Engineer: The target is a death-on-curing family toxin from a type II toxin-antitoxin system of Solirubrobacterales: MSGDPYEEELVYLTLDDALEIYAAIFSLSVERAADHLRSREALEGALGRPASYAHYQQADLALQAAVLAHGIAETQPFVDGNKRSALIAMLTFLELNAHELSATDAELAAWIIGFSSGTTPEQLADQLQPRIEPMP

The starting design is an antibody Fv: VH: QVQLQQSDAELVKPGASVKISCKASGYIFILGDMHWAKQKPEQGLEWIGYIFPLVSLTKYNEKFKGKATLTADKSSSTAYMQLNSLTSEDSAVYFCKRDEFGHWGQGTTLTVSS VL: DIQMTQSPASLSVSVGETVTITCRASENIGDKLAWYQQKQGKSPQLLVYAVNLRADGVPSRFSGSGSGTQYSLKINSLQSEDFGSYYCQHSYSYPHTFGGGTRLEIK

Computed backbone of the complex, before any changes:
């Protein structure tokens, strides 16, 4: 609740979490997934955006999820699979914070395409918000 | 270990359709892009397209639009390529391949003969 | 479409020699270049991706290099199991075109 002084702190993805996601996508060991990083700095930057937006802009969960996905897709930290990594990272972030997306395959596909087609994080957040539901 | 098992060779008549399967194991099927390629005897490889099974997102080489249709069955971890309106130019070996960094299926030989 | 011009089309060499195969793209493809080996009657196998990253299990005698529009696969101290066909492929844009191939044969 927004008025509660003891509001729970969100769980954020680490570098190792992102490497595990990438490894799962490509069926690699985590050690081999690290070889696929084009830029460690870009990945760390994208992973840090949710907490930064929460702190400086009081971003809600939807905007935090959106900046995570947008950051990975736009800065392209991996040699390939950045859009897939962005989608799975976003879904994983929501799940770690006891939420899930209620979306059709067509909606998810449109978001993957939109990650790199000029959609702003705020526009993505607006699309996500009505689809984010607490997990049972 | 990753394995891609393709369906058996096909001998078909011109004008028919065929559906080639690629059953995946050893990885999380819905997270991997599945690519398809064509190789005619003593010729190079041609990329046909891919499907991302999680959301059924497809991309096609323009040359194969209308000829090939890519689908995936998440529950059986199987990708499919349907080829329509077959001619002798479609006689080739067809491969499935998991993404840019992955394994190839063993190939499916298609012979279109009148 | 980006065209991949691969050379030579065939090459006859002896075990122990060093071979270089080249691939030229009609446009800048950056680091979106892979190399495949195909033995007769078998499916292609990934050797190198992202220009210079070796796939798992690929011996260090295989190395890739290049940038922009010019790329090479080098095979040092060629072994008997290295004979076969080699293909480059870009993944910079759609379609992901292959080079025409290089048949590497025993001299």
């Amino acid at each position: 609740m927004s008025g509660d002084p003891y509001e729970e702190e969100l769980v954020y993805l680490t570098l190792d979490d992102a490497l595990e996601i990438y490894a799962a996508i490509f069926s690699l060991s985590v050690e081999r997934a690290a070889d696929h990083l084009r830029s460690r700095e870009a990945l760390e930057g994208a992973l840090g955006r949710p907490a930064s937006y929460a702190h400086y802009q009081q971003a809600d969960l939807a905007l935090q999820a959106a900046v995570l996905a947008h950051g990975i897709a736009e800065t392209q930290p991996f040699v390939d699979g950045n859009k897939r990594s962005a989608l799975i990272a976003m879904l994983t972030f929501l799940e770690l914070n006891a939420h899930e997306l209620s979306a059709t395959d067509a909606e998810l596909a449109a978001w993957i395409i939109g990650f790199s087609s000029g959609t702003t994080p705020e526009q993505l957040a607006d699309q996500l918000q009505p689809r984010i539901e607490p997990m049972p | 270990q990753v394995q891609l098992q393709q369906s058996d060779a096909e001998l078909v008549k011109p004008g028919a359709s065929v559906k080639i399967s690629c059953k995946a194991s050893g990885y999380i099927f819905i997270l991997g892009d599945m690519h398809w390629a064509k190789q005619k005897p003593e010729q190079g490889l041609e990329w046909i397209g891919y499907i991302f099974p999680l959301v059924s997102l497809t991309k096609y080489n323009e040359k194969f639009k209308g000829k090939a249709t890519l689908t995936a069955d998440k529950s059986s971890s199987t990708a499919y390529m349907q080829l329509n309106s077959l001619t002798s130019e479609d006689s080739a070996v067809y491969f499935c391949k998991r993404d840019e960094f992955g394994h190839w299926g063993q190939g499916t030989t298609l012979t279109v003969s009148s | 479409d980006i065209q991949m011009t691969q050379s030579p089309a065939s090459l006859s060499v002896s075990v122990g020699e060093t071979v270089t195969i080249t691939c030229r793209a009609s446009e800048n493809i950056g680091d979106k270049l892979a190399w495949y080996q195909q033995k007769q009657g078998k499916s292609p196998q990934l050797l190198v991706y992202a220009v210079n990253l070796r796939a798992d299990g690929v011996p260090s005698r295989f190395s890739g290099s290049g940038s922009g529009t010019q790329y090479s696969l080098k095979i040092n101290s060629l072994q008997s199991e290295d004979f076969g066909s080699y293909y480059c492929q870009h993944s910079y844009s759609y379609p992901h075109t292959f080079g025409g191939g290089t048949r590497l044969e025993i001299k």

How does it sit?

Analyst: The heavy-chain CDR-H1 and CDR-H2 loops cover a largely nonpolar helical surface, including target Ile25, Ile88 and Ile112, and heavy-chain Asp33 forms a salt bridge with target Arg84. CDR-H3 lies against target Phe26, His36, Val79 and Asp80, while light-chain aspartates pair with target Arg32 and Arg38. Numbering is sequential along each chain. Every structure and outcome here is a computed prediction, with no binding measured.

Engineer: The first candidate is heavy-chain Asp99Gln, in CDR-H3, where the aspartate rests against target Phe26. Would it be preferred over the starting design, our baseline?

Analyst: No, the baseline is predicted to bind far better. The candidate has no reliable pose, so its contacts are unknown. The aspartate's charge or its shorter reach may matter.

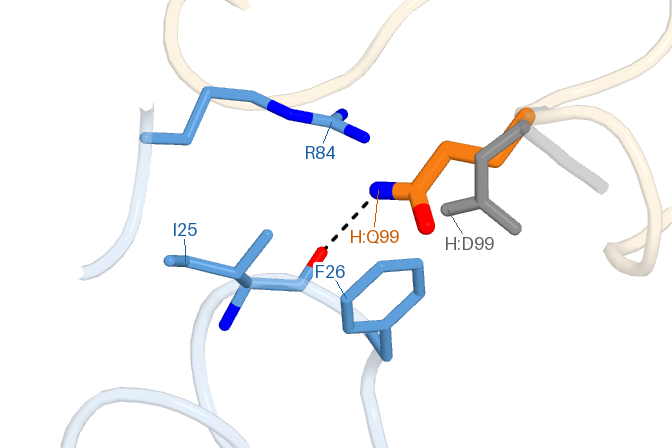
Heavy-chain Asp99Gln near target Ile25, Phe26 and Arg84, with the old side chain gray, the new one orange and target residues blue. Each close-up shows one of several predicted models, with close polar atoms joined by dashes; the discussion ignores those that don't recur across predictions.

Engineer: Next come heavy-chain Tyr27Arg and light-chain Tyr49Leu. The first tyrosine, in CDR-H1, grazes target Ser27; the second, in the framework, lies against target His36 and hydrogen-bonds to it. Is binding tightened or loosened?

Analyst: Greatly loosened, by the look of the prediction, with no dependable placement. Leucine cannot supply that hydrogen bond, which may contribute, but the two substitutions cannot be judged separately.

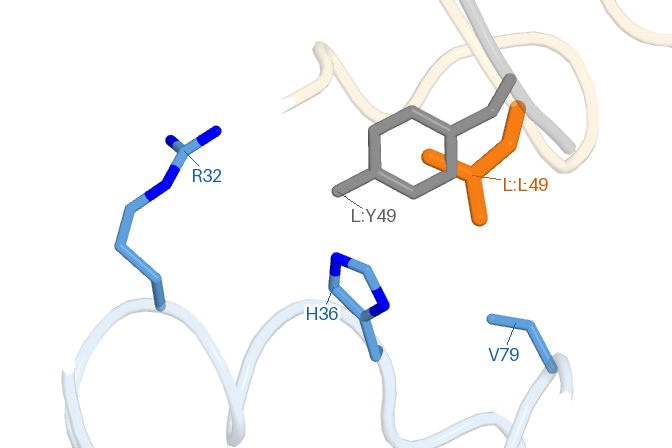
Light-chain Tyr49Leu with target Arg32, His36 and Val79.

Engineer: Heavy-chain Phe101, in CDR-H3, nestles among target Phe26, His36, Val79 and Asp80. Gain, loss or no change from Phe101Gln?

Analyst: A large predicted loss, leaving the pose uncertain. A flexible, polar amide is probably a poor replacement for a flat ring among these aromatic and aliphatic neighbours.

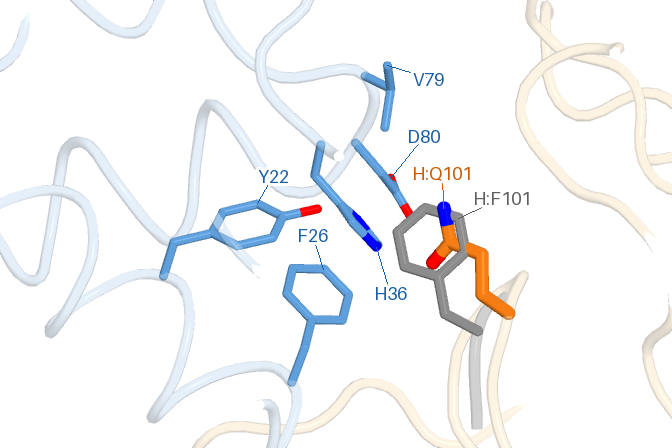
Heavy-chain Phe101Gln with target Tyr22, Phe26, His36, Val79 and Asp80.

Engineer: Give a verdict on heavy-chain Asp99Gly with Phe101Leu, both replacing residues that touch target Phe26: tighter, looser or the same?

Analyst: Much looser, as modelled, and no clear pose emerges. Glycine may make the loop too flexible, and leucine is nonpolar but lacks the ring's shape. Either could be responsible.

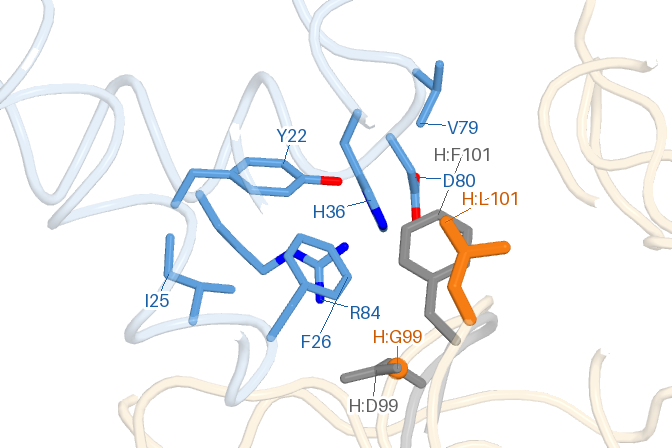
Heavy-chain Asp99Gly and Phe101Leu with target residues including Phe26, His36, Asp80 and Arg84.

Engineer: In CDR-H2, heavy-chain Phe52 leans on target Arg84 and Ile112. Would Phe52Gly be preferred for engaging the target?

Analyst: No, the baseline is expected to bind far better. The candidate cannot be placed with confidence. Removing the side chain presumably leaves a gap over the isoleucine and the arginine.

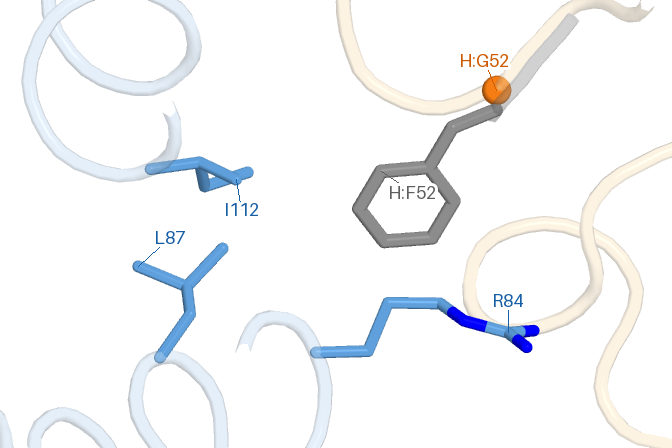
Heavy-chain Phe52Gly laid onto the baseline's pose, with target Arg84, Leu87 and Ile112.

Engineer: Heavy-chain Phe101Ser replaces the ring that meets target Phe26, His36, Val79 and Asp80. Does that tighten or loosen binding?

Analyst: It loosens it sharply in the prediction, with no trustworthy contacts to inspect. Serine is probably too small and polar to fill the ring's space.

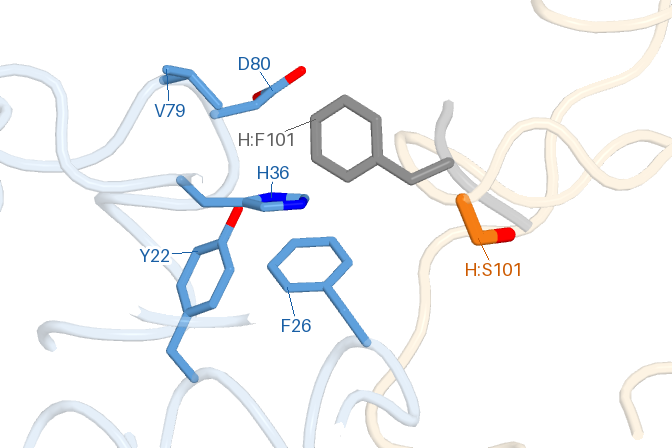
Heavy-chain Phe101Ser with target Tyr22, Phe26, His36, Val79 and Asp80.

Engineer: Heavy-chain Phe52Tyr adds a hydroxyl to the ring against target Arg84 and Ile112. Gain, loss or no change?

Analyst: A predicted loss, though milder than with glycine. Tyrosine keeps those contacts, but the backbone hydrogen bond between heavy-chain Leu31 and target Arg84 disappears. The ring seems useful, while making room for the hydroxyl may disturb the neighbouring loop.

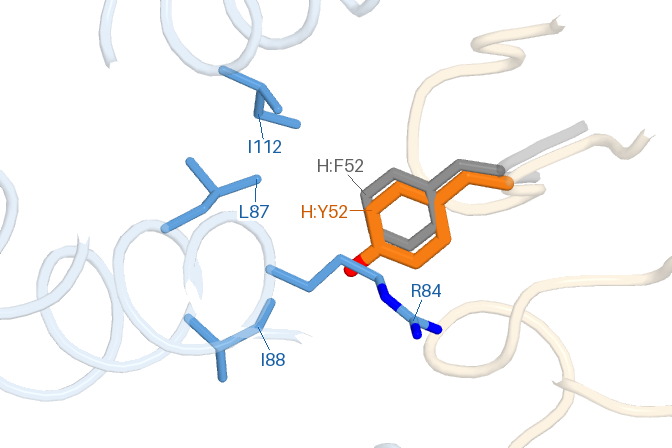
Heavy-chain Phe52Tyr with target Arg84, Leu87, Ile88 and Ile112.

Engineer: Now heavy-chain Val55Pro comes with Phe101Gln. The CDR-H2 valine touches target Asp105, Leu108 and Ala109, and the phenylalanine meets the patch around target Phe26. Tighter, looser or the same?

Analyst: Far looser in the prediction, without a settled pose. Phe101Gln fares that badly alone, so this says little about the proline.

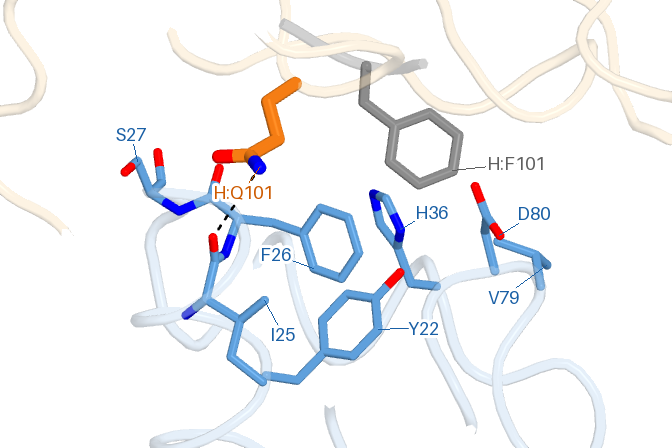
Heavy-chain Phe101Gln with target residues including Phe26, His36, Val79 and Asp80.

Engineer: Heavy-chain Tyr27Ser and Val55Ile change the residue brushing target Ser27 and the one against target Asp105, Leu108 and Ala109. Would this candidate be preferred over the baseline?

Analyst: No, predicted binding strongly favors the baseline, and the candidate's placement is unresolved. Isoleucine might crowd the target helix, or the tyrosine might support the shape of CDR-H1. Neither substitution is isolated.

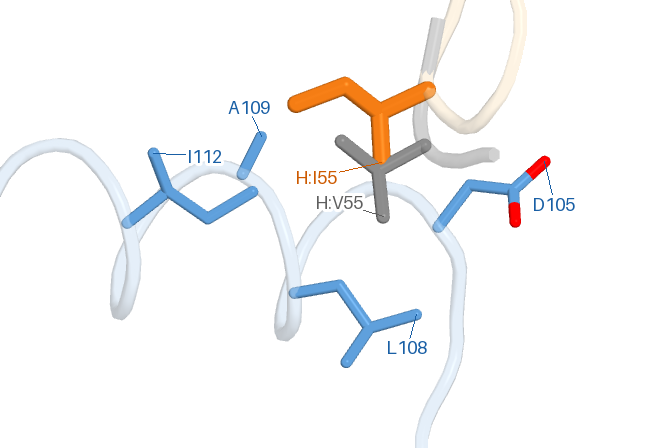
Heavy-chain Val55Ile with target Asp105, Leu108, Ala109 and Ile112.

Engineer: With heavy-chain Phe101Tyr, at the ring contacting target Phe26, His36, Val79 and Asp80, is binding tightened or loosened?

Analyst: Loosened a great deal, going by the prediction, with no convincing pose. Aromatic character alone is apparently insufficient. Taken with glutamine and serine, this suggests a snug site that suits a ring without a polar tip.

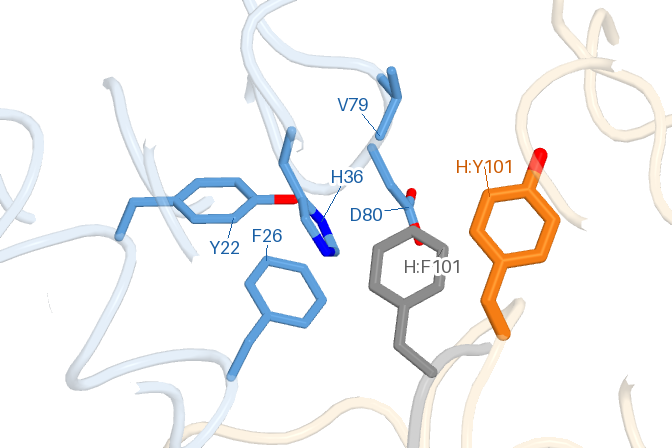
Heavy-chain Phe101Tyr with target Tyr22, Phe26, His36, Val79 and Asp80.

Engineer: Heavy-chain Ile30, in CDR-H1, makes no consistent contact with the target. Gain, loss or no change from Ile30Thr?

Analyst: A predicted gain, and this candidate becomes the baseline. Threonine makes no lasting contact either, and heavy-chain Phe101 loses its packing against target Phe26 and His36, so the contacts do not explain the result. A smaller, more polar residue may suit the loop, but that is conjecture.

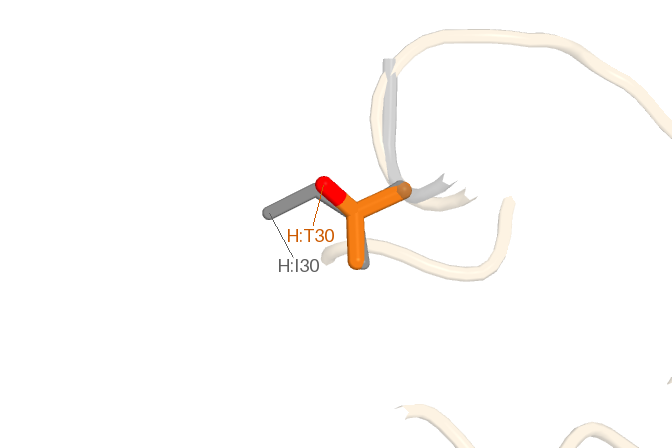
Heavy-chain Ile30Thr, with no target residue near enough to be drawn.

Engineer: With Thr30 carried forward, consider heavy-chain Leu31Ile next door. The leucine contacts target Ala24, Ile25 and Ile88 and has a backbone hydrogen bond with target Arg84. Tighter, looser or the same?

Analyst: Looser, as computed. Isoleucine keeps the hydrogen bond and touches target Ala24 and Ile25, but misses Ile88, perhaps because it branches closer to the backbone. Meanwhile, heavy-chain Phe101 regains target Phe26 and His36 and loses Asp80.

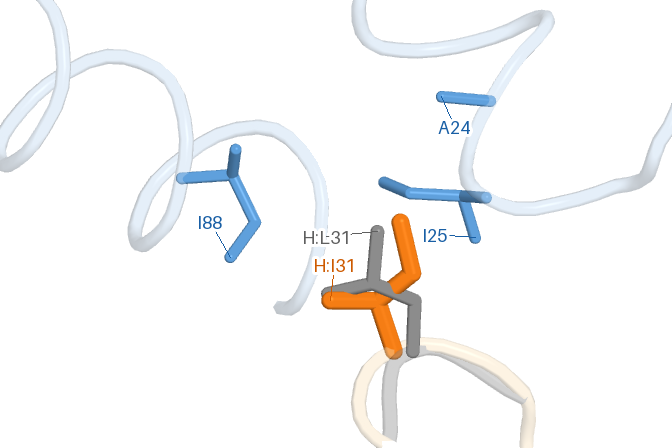
Heavy-chain Leu31Ile with target Ala24, Ile25 and Ile88.

Engineer: Next are heavy-chain Tyr27Trp and Phe101Tyr. In this baseline, Tyr27 skims target Ser27 and Phe101 rests on target Asp80. Would the pair be preferred?

Analyst: No, the baseline is modelled as binding far better, and the candidate finds no reliable orientation. Phe101Tyr alone is strongly unfavorable in the starting design and may account for this, leaving the tryptophan's effect unknown.

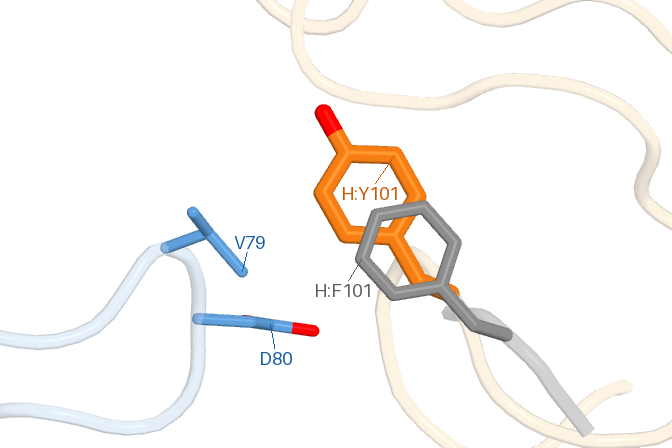
Heavy-chain Phe101Tyr with target Val79 and Asp80.

Engineer: Heavy-chain Asp99 now touches target Phe26 and forms a salt bridge with target Arg84, while light-chain Asp31, in CDR-L1, pairs with target Arg38. With heavy-chain Asp99Phe and light-chain Asp31Gln, is binding tightened or loosened?

Analyst: Greatly loosened, the prediction suggests, with the pose in doubt. Neither replacement can form a salt bridge, so losing charged partners for the arginines is a plausible cause, though each substitution's share is unclear.

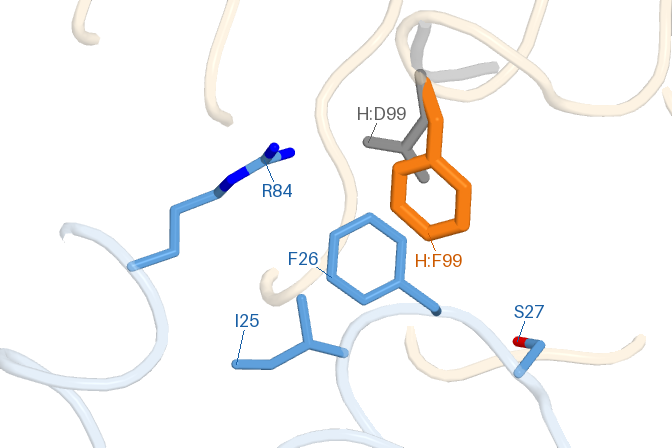
Heavy-chain Asp99Phe with target Ile25, Phe26, Ser27 and Arg84.

Engineer: Take heavy-chain Glu100Asn with light-chain Tyr92Asn. The CDR-H3 glutamate forms a salt bridge with target Arg84 and lies near the negative charge of target Asp80. The CDR-L3 tyrosine has no persistent target contact. Gain, loss or no change?

Analyst: A predicted gain, and both substitutions join the baseline. Heavy-chain Asn100 gives up the salt bridge and hydrogen-bonds to target Asp80, while heavy-chain Phe101 recovers target Phe26 and His36. Light-chain Asn92 has no regular target partner. Trading charge repulsion for a hydrogen bond may help, but neither substitution can be credited alone.

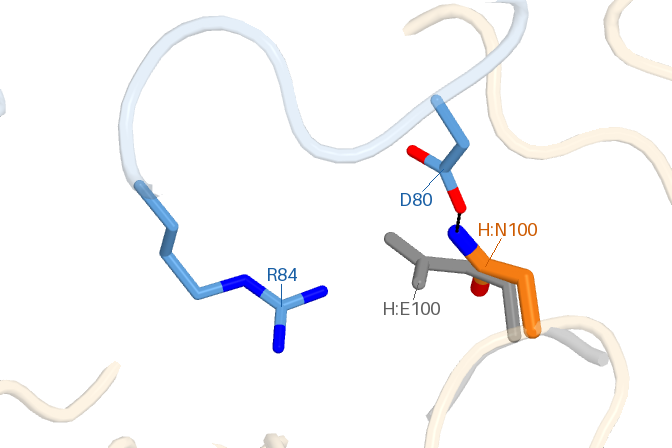
Heavy-chain Glu100Asn with target Asp80 and Arg84.

Engineer: Which design is best overall?

Analyst: The one carrying heavy-chain Ile30Thr and Glu100Asn with light-chain Tyr92Asn: VH: QVQLQQSDAELVKPGASVKISCKASGYIFTLGDMHWAKQKPEQGLEWIGYIFPLVSLTKYNEKFKGKATLTADKSSSTAYMQLNSLTSEDSAVYFCKRDNFGHWGQGTTLTVSS VL: DIQMTQSPASLSVSVGETVTITCRASENIGDKLAWYQQKQGKSPQLLVYAVNLRADGVPSRFSGSGSGTQYSLKINSLQSEDFGSYYCQHSNSYPHTFGGGTRLEIK

It is predicted to bind far better than the starting design, with moderate confidence in the modelled interface.

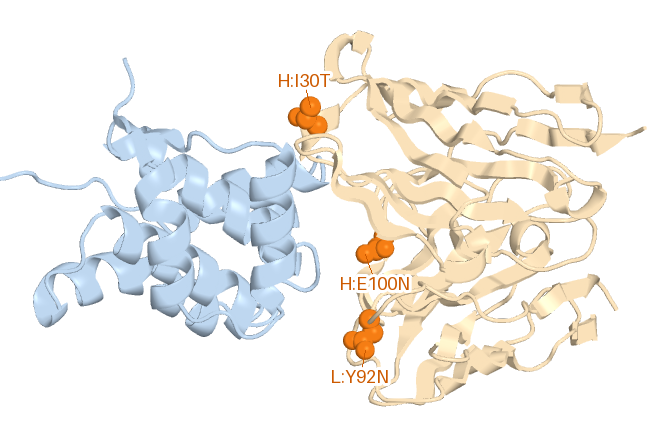
The whole final complex, with the target pale blue, the binder pale orange and side chains that differ from the start as orange spheres.

Engineer: What does this target want from a binder?

Analyst: The predictions favor closely fitted nonpolar side chains on the heavy chain: leucine at 31 reaching target Ile88, phenylalanine at 52 against target Arg84 and Ile112, and phenylalanine at 101 beside target Phe26, His36 and Asp80. Heavy-chain Val55 and Leu57 cover the helix around target Ala109, though neither is varied alone.

Around that core, the favored design matches charges. Heavy-chain Asp33 and Asp99 meet target Arg84, heavy-chain Lys74 meets target Asp105, and light-chain Asp31 and Asp56 meet target Arg38 and Arg32. Of these, only Asp99 is probed individually. Hydrogen bonds link light-chain Tyr49 to target Arg32 and His36, and the neutral heavy-chain Asn100 to target Asp80. Threonine is favored at heavy-chain 30 for reasons the contacts leave open.

The predictions argue against removing the ring or adding a hydroxyl at heavy-chain 52 or 101, moving the branch at 31, or giving up the aspartate at 99. Even conservative substitutions appear costly where the fit is close.